Target, a DUF192 domain-containing protein from a Phycisphaerae bacterium: MYRATILVTLWLSMFLLPAGCQEPDKVQRLPTLQMQIGNKNFTLEVADTEQAQQAGLMFRDSMPADHGMIFVFDKAEVQGFWMKNTRIPLDIIYVAPDGIVVAIKPMQPFDLRSTSSDKPAQYAIELNQGAAAACGLKKGDKLTIPAPPKKGPASTQSR
Starting binder, a 76-residue minibinder: DKLEEFKRMLEDEDEDILEVLVEILDYVQEQLEAGASVEEMRPFMEFGLEIIEKSEDPNSLPFRQLKSEFEELMNQ

In silico complex, binder last:
Amino acid sequence: MYRATILVTLWLSMFLLPAGCQEPDKVQRLPTLQMQIGNKNFTLEVADTEQAQQAGLMFRDSMPADHGMIFVFDKAEVQGFWMKNTRIPLDIIYVAPDGIVVAIKPMQPFDLRSTSSDKPAQYAIELNQGAAAACGLKKGDKLTIPAPPKKGPASTQSR
Amino acid sequence: DKLEEFKRMLEDEDEDILEVLVEILDYVQEQLEAGASVEEMRPFMEFGLEIIEKSEDPNSLPFRQLKSEFEELMNQ
């Protein structure tokens, strides 16, 4: 009993710096929602805070084929996205407040050019490149955007 | 002199503002890593922030990201 206590005590006091371990708790984990896009259902991480939107999908090497991210802006305006520090080839889908798809554009890894929504968009959805075409999504289609998880409640992402 | 070079680049309407701002950011980061002080680099970061504020779309995601990066470097 006291041998385990000694190890645990030393471990607790020095636990902050395990050399070979990444800290999984520092990986930004966003709440998700499910929504149908075209003929497929996707799991979308919700970026509705400044910090989440600035991080986006940066530094990720891959994501599941049915995964993506939805950006929820405070107001509809012409939006611009780039691919700084972004390794995954993406499609961006810009969506008006009424759920109408106003633009679908490809984005290449590391491209620093801004990709415009051309028209005001309240939402942007990032998917793996090619996914929008594969699910049959077209400009002018109407999406039903679920209500995102509220920021105030702790996300249901615990464990 | 380097600052005047960046200013001249932004006077060229063919230059992409976002690309020039990234060049400024990269230059500042490189100089800080090489031992330059934040005070020496402040004019570059202030110039970058000024360009962002004067842009037609300072709230676009690329400009918001650049602003955050410049501000983080200034707070070192």

The site on the target joined a polar helical patch, E50, Q53 and Q54, to loops carrying G80, F81, W82, K84 and L112. The starting binder met it mostly with its fourth helix. There L61 and P62 covered F81, R64 paired with E50, Q65 and S68 hydrogen-bonded to W82 and Q54 respectively, L66 lay against W82, and E69 paired with K84. From the second helix, L18 and V22 added contacts to W82, and V22 also reached L112.

Nothing here was tested in a laboratory: the structures are predictions, and each effect was judged by how favorably a structure prediction model rated the interface.

### L66I/E69S

The first variant changed two fourth-helix residues of the starting design, which served as the first incumbent. L66 rested on target W82, and E69 formed a salt bridge with target K84. The pair of swaps ranked worse, so the incumbent stayed. I66 still met W82, but S69 had no steady partner, and the pose shifted. Losing the negative charge opposite K84 probably contributed, though the two swaps were not separated.

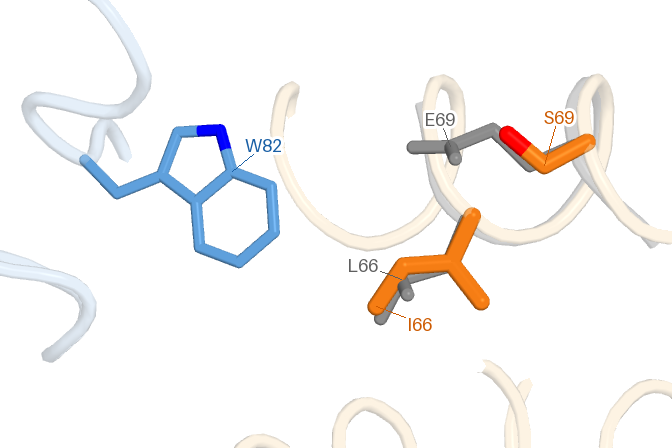
Close-up of L66I/E69S near target W82, with old side chains in gray, new ones in orange and the target in blue. Here and below, any dashes link polar atoms that lie close in one sampled model; the description keeps to bonds found in a majority of the models.

### S68T

Here a single swap was made at S68, whose hydrogen bond to target Q54 sat midway along the fourth helix. The variant ranked better and became the incumbent. T68 kept the bond to Q54, as expected of another hydroxyl side chain. The contacts do not show where the gain came from; threonine's extra methyl group is the only chemical difference.

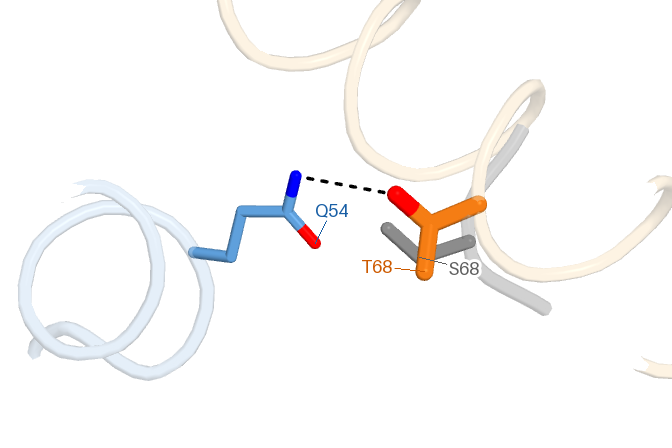
Close-up of S68T beside target Q54.

### R64T/L66Y

In the incumbent, R64 held target E50 through a salt bridge and Q53 through a hydrogen bond, while L66 covered W82. Swapping both was expected to reduce affinity by a large margin, and the incumbent was kept. The model could not place this variant with confidence, so its new contacts cannot be read. Threonine has no positive charge to offer E50, a likely part of the loss; the share due to Y66 is unknown.

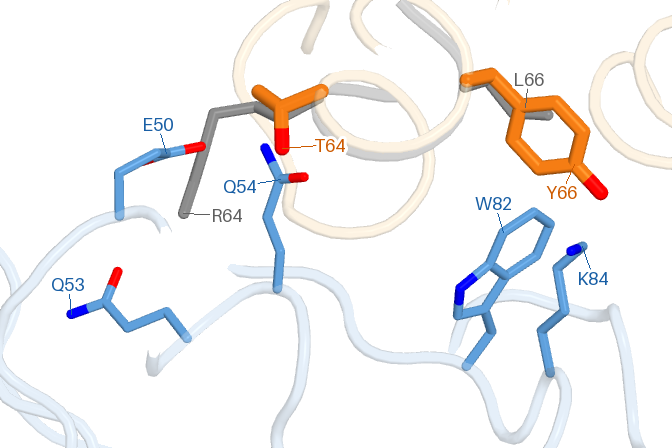
Close-up of R64T/L66Y with target E50, Q53, Q54, W82 and K84.

### N59A/L66A/E69M

This variant combined a loop swap at N59, which had no steady target contact, with two on the fourth helix: L66, against W82, and E69, paired with K84. It ranked far worse and was dropped. Its pose was too uncertain to interpret. Alanine offers W82 less nonpolar surface than leucine, and methionine cannot pair with K84's charge, so either change may have hurt.

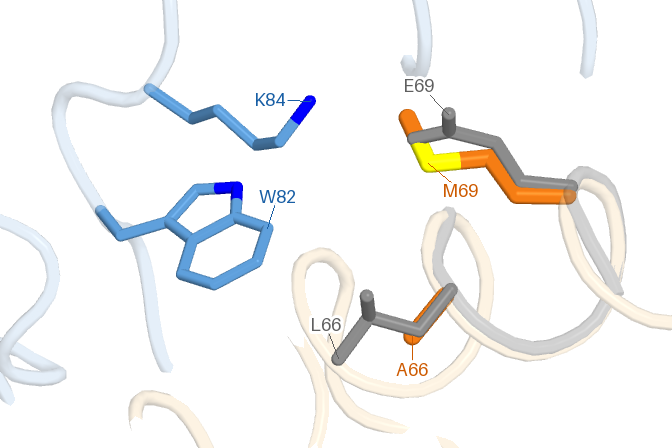
Close-up of L66A and E69M near target W82 and K84.

### E30Q/S60T/L61I

Three swaps came together. E30, on the second helix, touched nothing on the target; S60, in the loop before the fourth helix, only brushed G80; L61 packed against Q53, Q54 and F81, and its backbone hydrogen-bonded to that of G80. The set was expected to enhance affinity, and all three swaps were carried forward. T60 now packed against Q79 and G80. I61 kept Q53, F81 and the backbone bond but gave up Q54. Elsewhere D57 gained V78, while P62 lost G80 and R64 lost its packing on E50. Threonine's added methyl may have helped fill the space by G80, but no single swap can be credited.

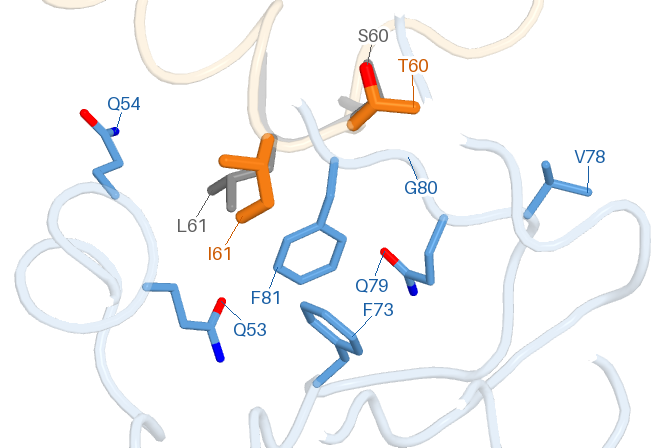
Close-up of S60T and L61I with target Q53, Q54, F73, V78, Q79, G80 and F81.

### T60W/Q65L

The next variant altered the new T60, which lay on Q79 and G80, and Q65, whose side chain hydrogen-bonded to W82 and to the backbone of Q54. It ranked far worse than the incumbent, which therefore stood. No dependable pose emerged. Leucine cannot make a side-chain hydrogen bond, and tryptophan is much bulkier than threonine; both are plausible causes, left untangled.

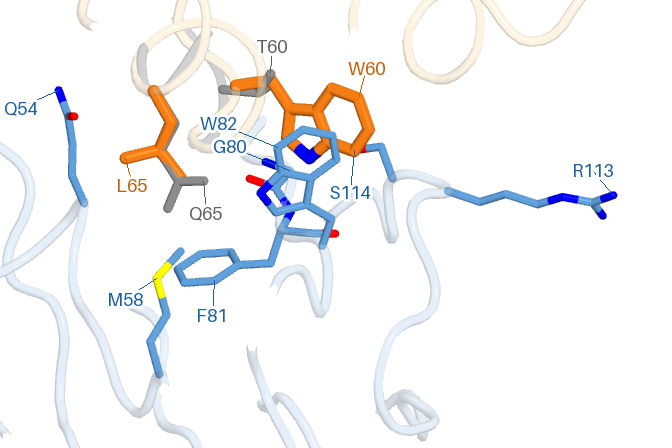
Close-up of T60W and Q65L with target Q54, M58, G80, F81, W82, R113 and S114.

### N59H/I61L/P62V

This time N59, which grazed target E77, was swapped along with I61, on Q53 and F81, and P62, on F81 and W82. The I61L swap restored the starting leucine. Affinity was expected to fall sharply, and the incumbent remained. Yet the contacts looked no poorer: L61 reached Q53, Q54, F71 and F81 but lost its backbone bond to G80, V62 made a backbone bond to G80 while still covering F81 and W82, and H59 still grazed E77. These contacts do not explain the size of the drop.

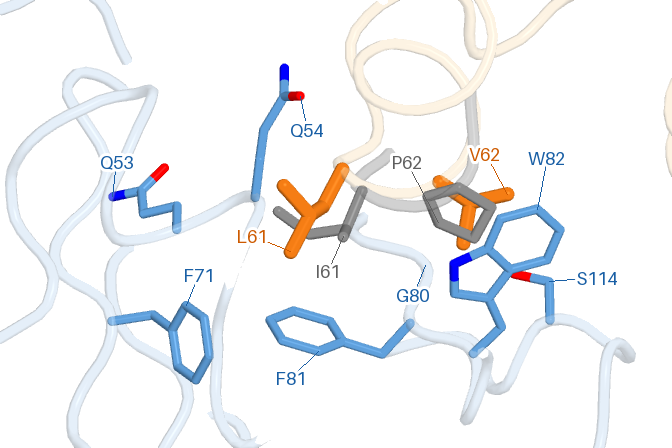
Close-up of I61L and P62V with target Q53, Q54, F71, G80, F81, W82 and S114.

### D14E/P58A

Neither of these loop residues, D14 or P58, touched the target. The variant ranked better, and both swaps joined the incumbent. E14 and A58 made no target contacts either. However, their neighbor N59 now packed on E77, and its side chain hydrogen-bonded to the backbone of V78, while D57 lost V78. Replacing proline, which restrains the backbone, may have let the loop settle differently, though D14E was not tested apart.

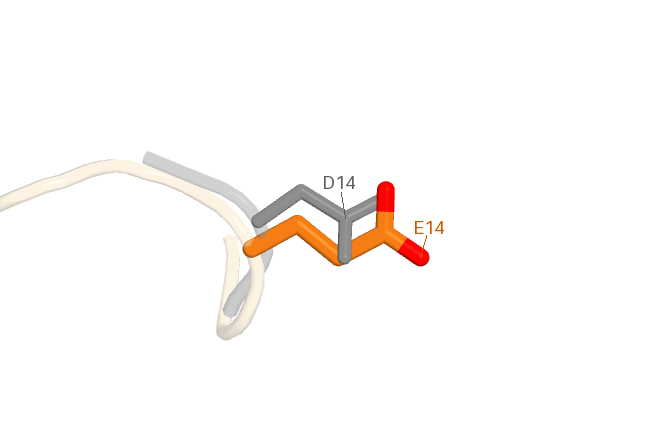
Close-up of D14E, a position with no target residue close enough to draw.

### L18Y/N59D/E69V

Three contact residues changed at once: L18, on W82; N59, with its new contacts to E77 and V78; and E69, paired with K84. The result ranked far worse, leaving the incumbent in place. The model gave no trustworthy pose. On charge alone, D59 would put a negative group near E77, and V69 would leave K84 unpaired, so two unfavorable changes may have added up.

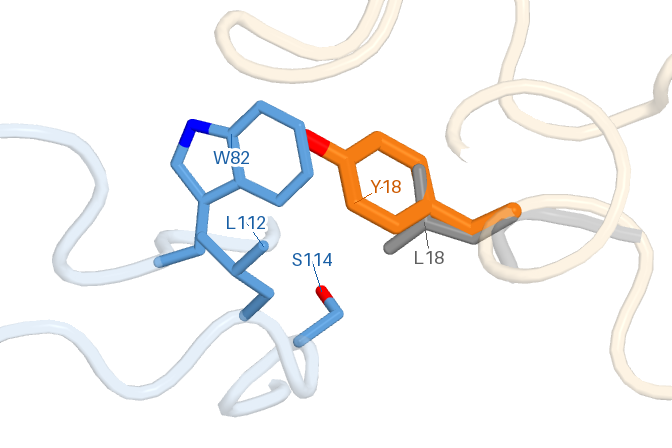
Close-up of L18Y near target W82, L112 and S114.

### K2I

K2, on the first helix, had no steady target contact. Swapping it alone left the ranking about level, and the incumbent was retained. I2 made no contact either, which fits a position away from the interface.

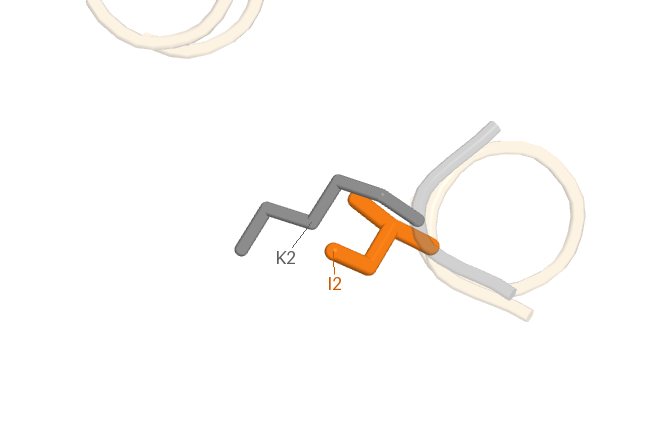
Close-up of K2I, with no target residue near enough to draw.

### L18V/N59L

L18 covered W82 from the second helix, and N59 held E77 and the backbone of V78 from the loop. Swapping both was expected to reduce affinity greatly, so neither was kept. V18 still lay on W82, but L59 only skimmed E77 and no longer bonded to V78. Leucine's side chain cannot hydrogen-bond, which probably accounts for some of the loss; valine's smaller surface may account for more.

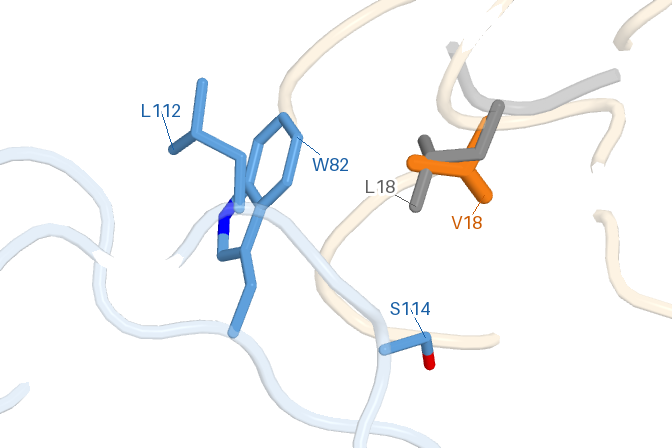
Close-up of L18V with target W82, L112 and S114.

### E23A

E23 lay on the second helix without a steady target contact. Its swap to alanine made little difference to the ranking, and the incumbent held. A23 also touched nothing on the target. The pose shifted, but no contact change accounted for any effect.

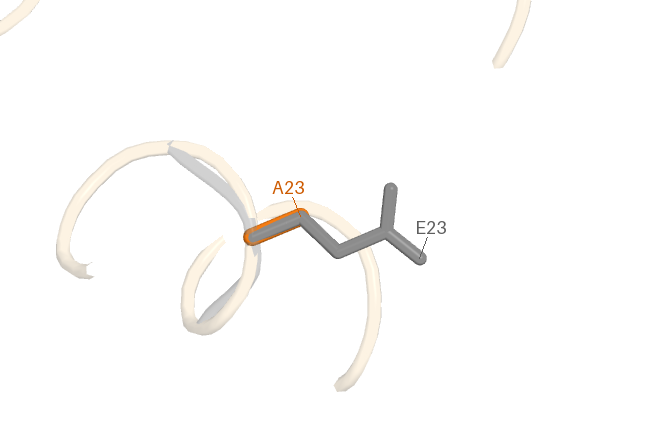
Close-up of E23A, with no target residue close enough to draw.

### R64H/Q65H

Two neighboring polar residues became histidines: R64, bound to E50 and Q53, and Q65, bound to W82 and the backbone of Q54. This variant ranked far worse, and the incumbent went on unchanged. H64 kept a hydrogen bond to E50 but not the salt bridge, and H65 packed on W82 and K84 without Q65's hydrogen bonds. N59 and E69 also lost their target contacts. Histidine is usually less charged than arginine, a likely weakness opposite E50.

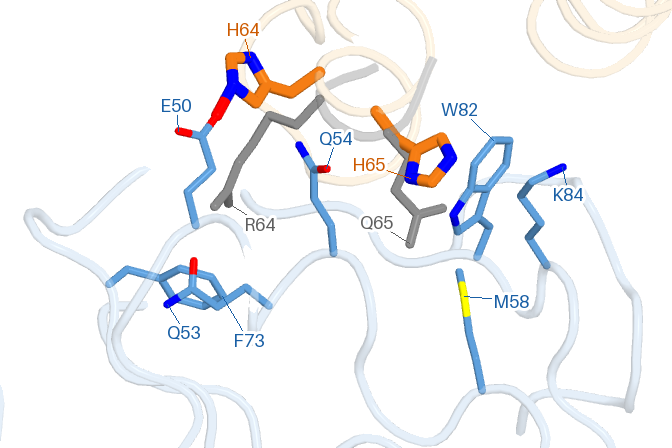
Close-up of R64H/Q65H with target E50, Q53, Q54, M58, F73, W82 and K84.

### L18N/L66A/E69M

L18 and L66 both covered W82, and E69 paired with K84. With all three swapped, the variant was expected to bind far more weakly and was set aside. Its pose could not be read reliably. Polar asparagine and small alanine would both offer W82 less nonpolar surface, and methionine has no charge for K84, but the swaps cannot be ranked among themselves.

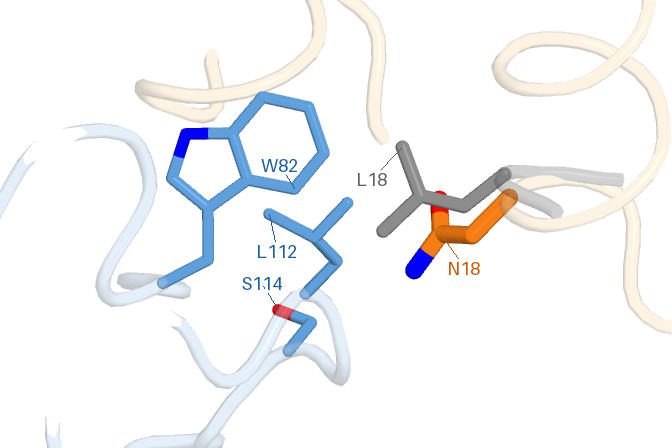
Close-up of L18N near target W82, L112 and S114.

### R64V/L66V

R64 supplied the salt bridge to E50 and a hydrogen bond to Q53; L66 lay on W82. Turning both into valine ranked worse, and the incumbent survived. V66 still met W82, whereas V64 packed on Q54 and left E50 without its partner. N59 also lost E77 and V78. The missing positive charge is the most direct explanation, though not an isolated one.

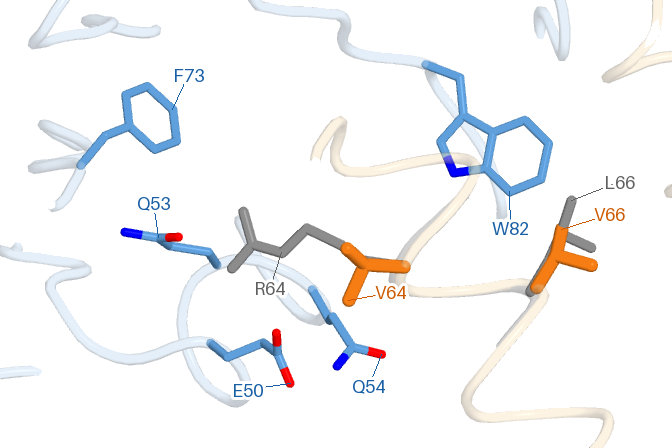
Close-up of R64V/L66V with target E50, Q53, Q54, F73 and W82.

### L18Y/T60V/T68V

This variant changed L18, on W82; T60, on G80; and T68, hydrogen-bonded to Q54. It ranked far worse and was not adopted. Y18 reached W82 and S114, and V60 packed on Q79 and G80, but V68 only grazed Q54. The pose shifted, and N59 lost its contacts. Valine has no hydroxyl with which to keep the bond to Q54, a probable part of the loss.

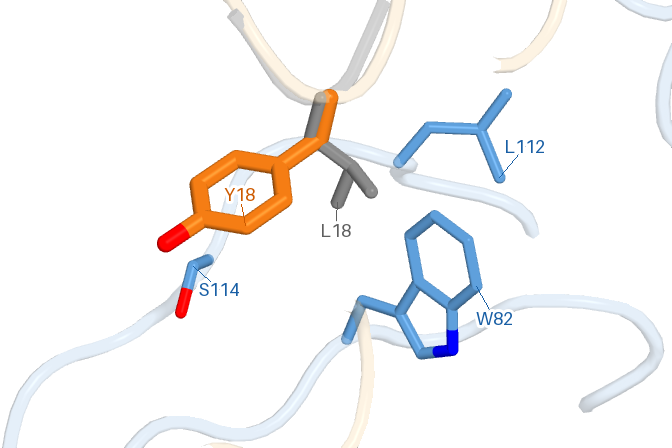
Close-up of L18Y with target W82, L112 and S114.

### L18M/P62K/E69Q

The last variant replaced L18, on W82; P62, on F81 and W82; and E69, paired with K84. Affinity was again expected to drop heavily, and the incumbent stayed. The predicted placement was too unsure to give contacts. K62 would bring a charge to an aromatic, largely nonpolar spot, and Q69 would lack the charge that E69 offered K84; either could have contributed.

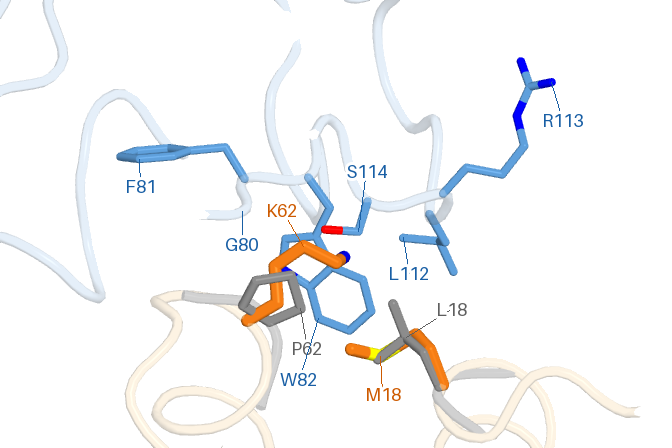
Close-up of L18M and P62K with target G80, F81, W82, L112, R113 and S114.

### The best design and what the site favors

The overall best was the incumbent set by D14E/P58A, which also carried S68T, E30Q, S60T and L61I. It ranked far better than the starting design, with a confidently predicted interface.

Best design: DKLEEFKRMLEDEEEDILEVLVEILDYVQQQLEAGASVEEMRPFMEFGLEIIEKSEDANTIPFRQLKTEFEELMNQ

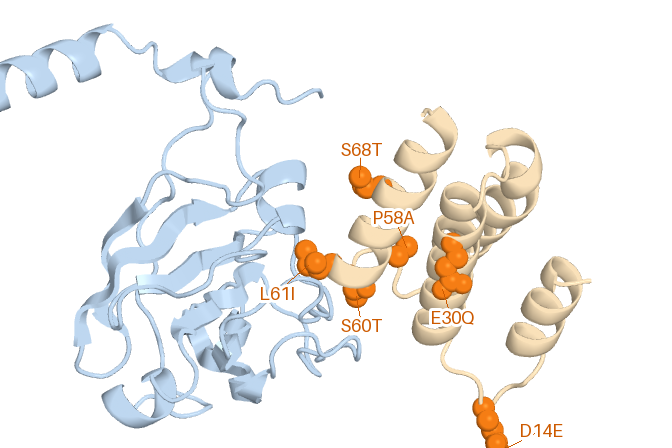
The whole complex, with the target in pale blue, the binder in pale orange and side chains that differ from the start as orange spheres.

The predictions favor a binder whose fourth helix carries most of the interface. Around target W82 they favor nonpolar side chains, with leucine at 18 and 66 and proline at 62; every replacement tried there ranked worse, though always alongside other swaps. At 61, isoleucine was in the variant that ranked better and leucine in one that ranked worse, so the preference is only suggestive.

Charge appears to matter at both ends of this helix's contact surface: arginine at 64 for E50, and glutamate at 69 for K84. Uncharged replacements at 69, and threonine, valine or histidine at 64, all appeared in losing variants. Between them, position 65 seems to want glutamine's hydrogen-bonding side chain, and position 68 a hydroxyl for Q54. Threonine at 68 has the firmest support, since S68T was tested alone.

In the loop, asparagine at 59 and threonine at 60 are favored, again only from combined swaps. What to avoid is removing a charge opposite E50 or K84, placing a charge against F81 and W82, or giving up the hydrogen bonds to Q54 and V78. Positions 2 and 23, away from the target, tolerated their single swaps with little predicted change.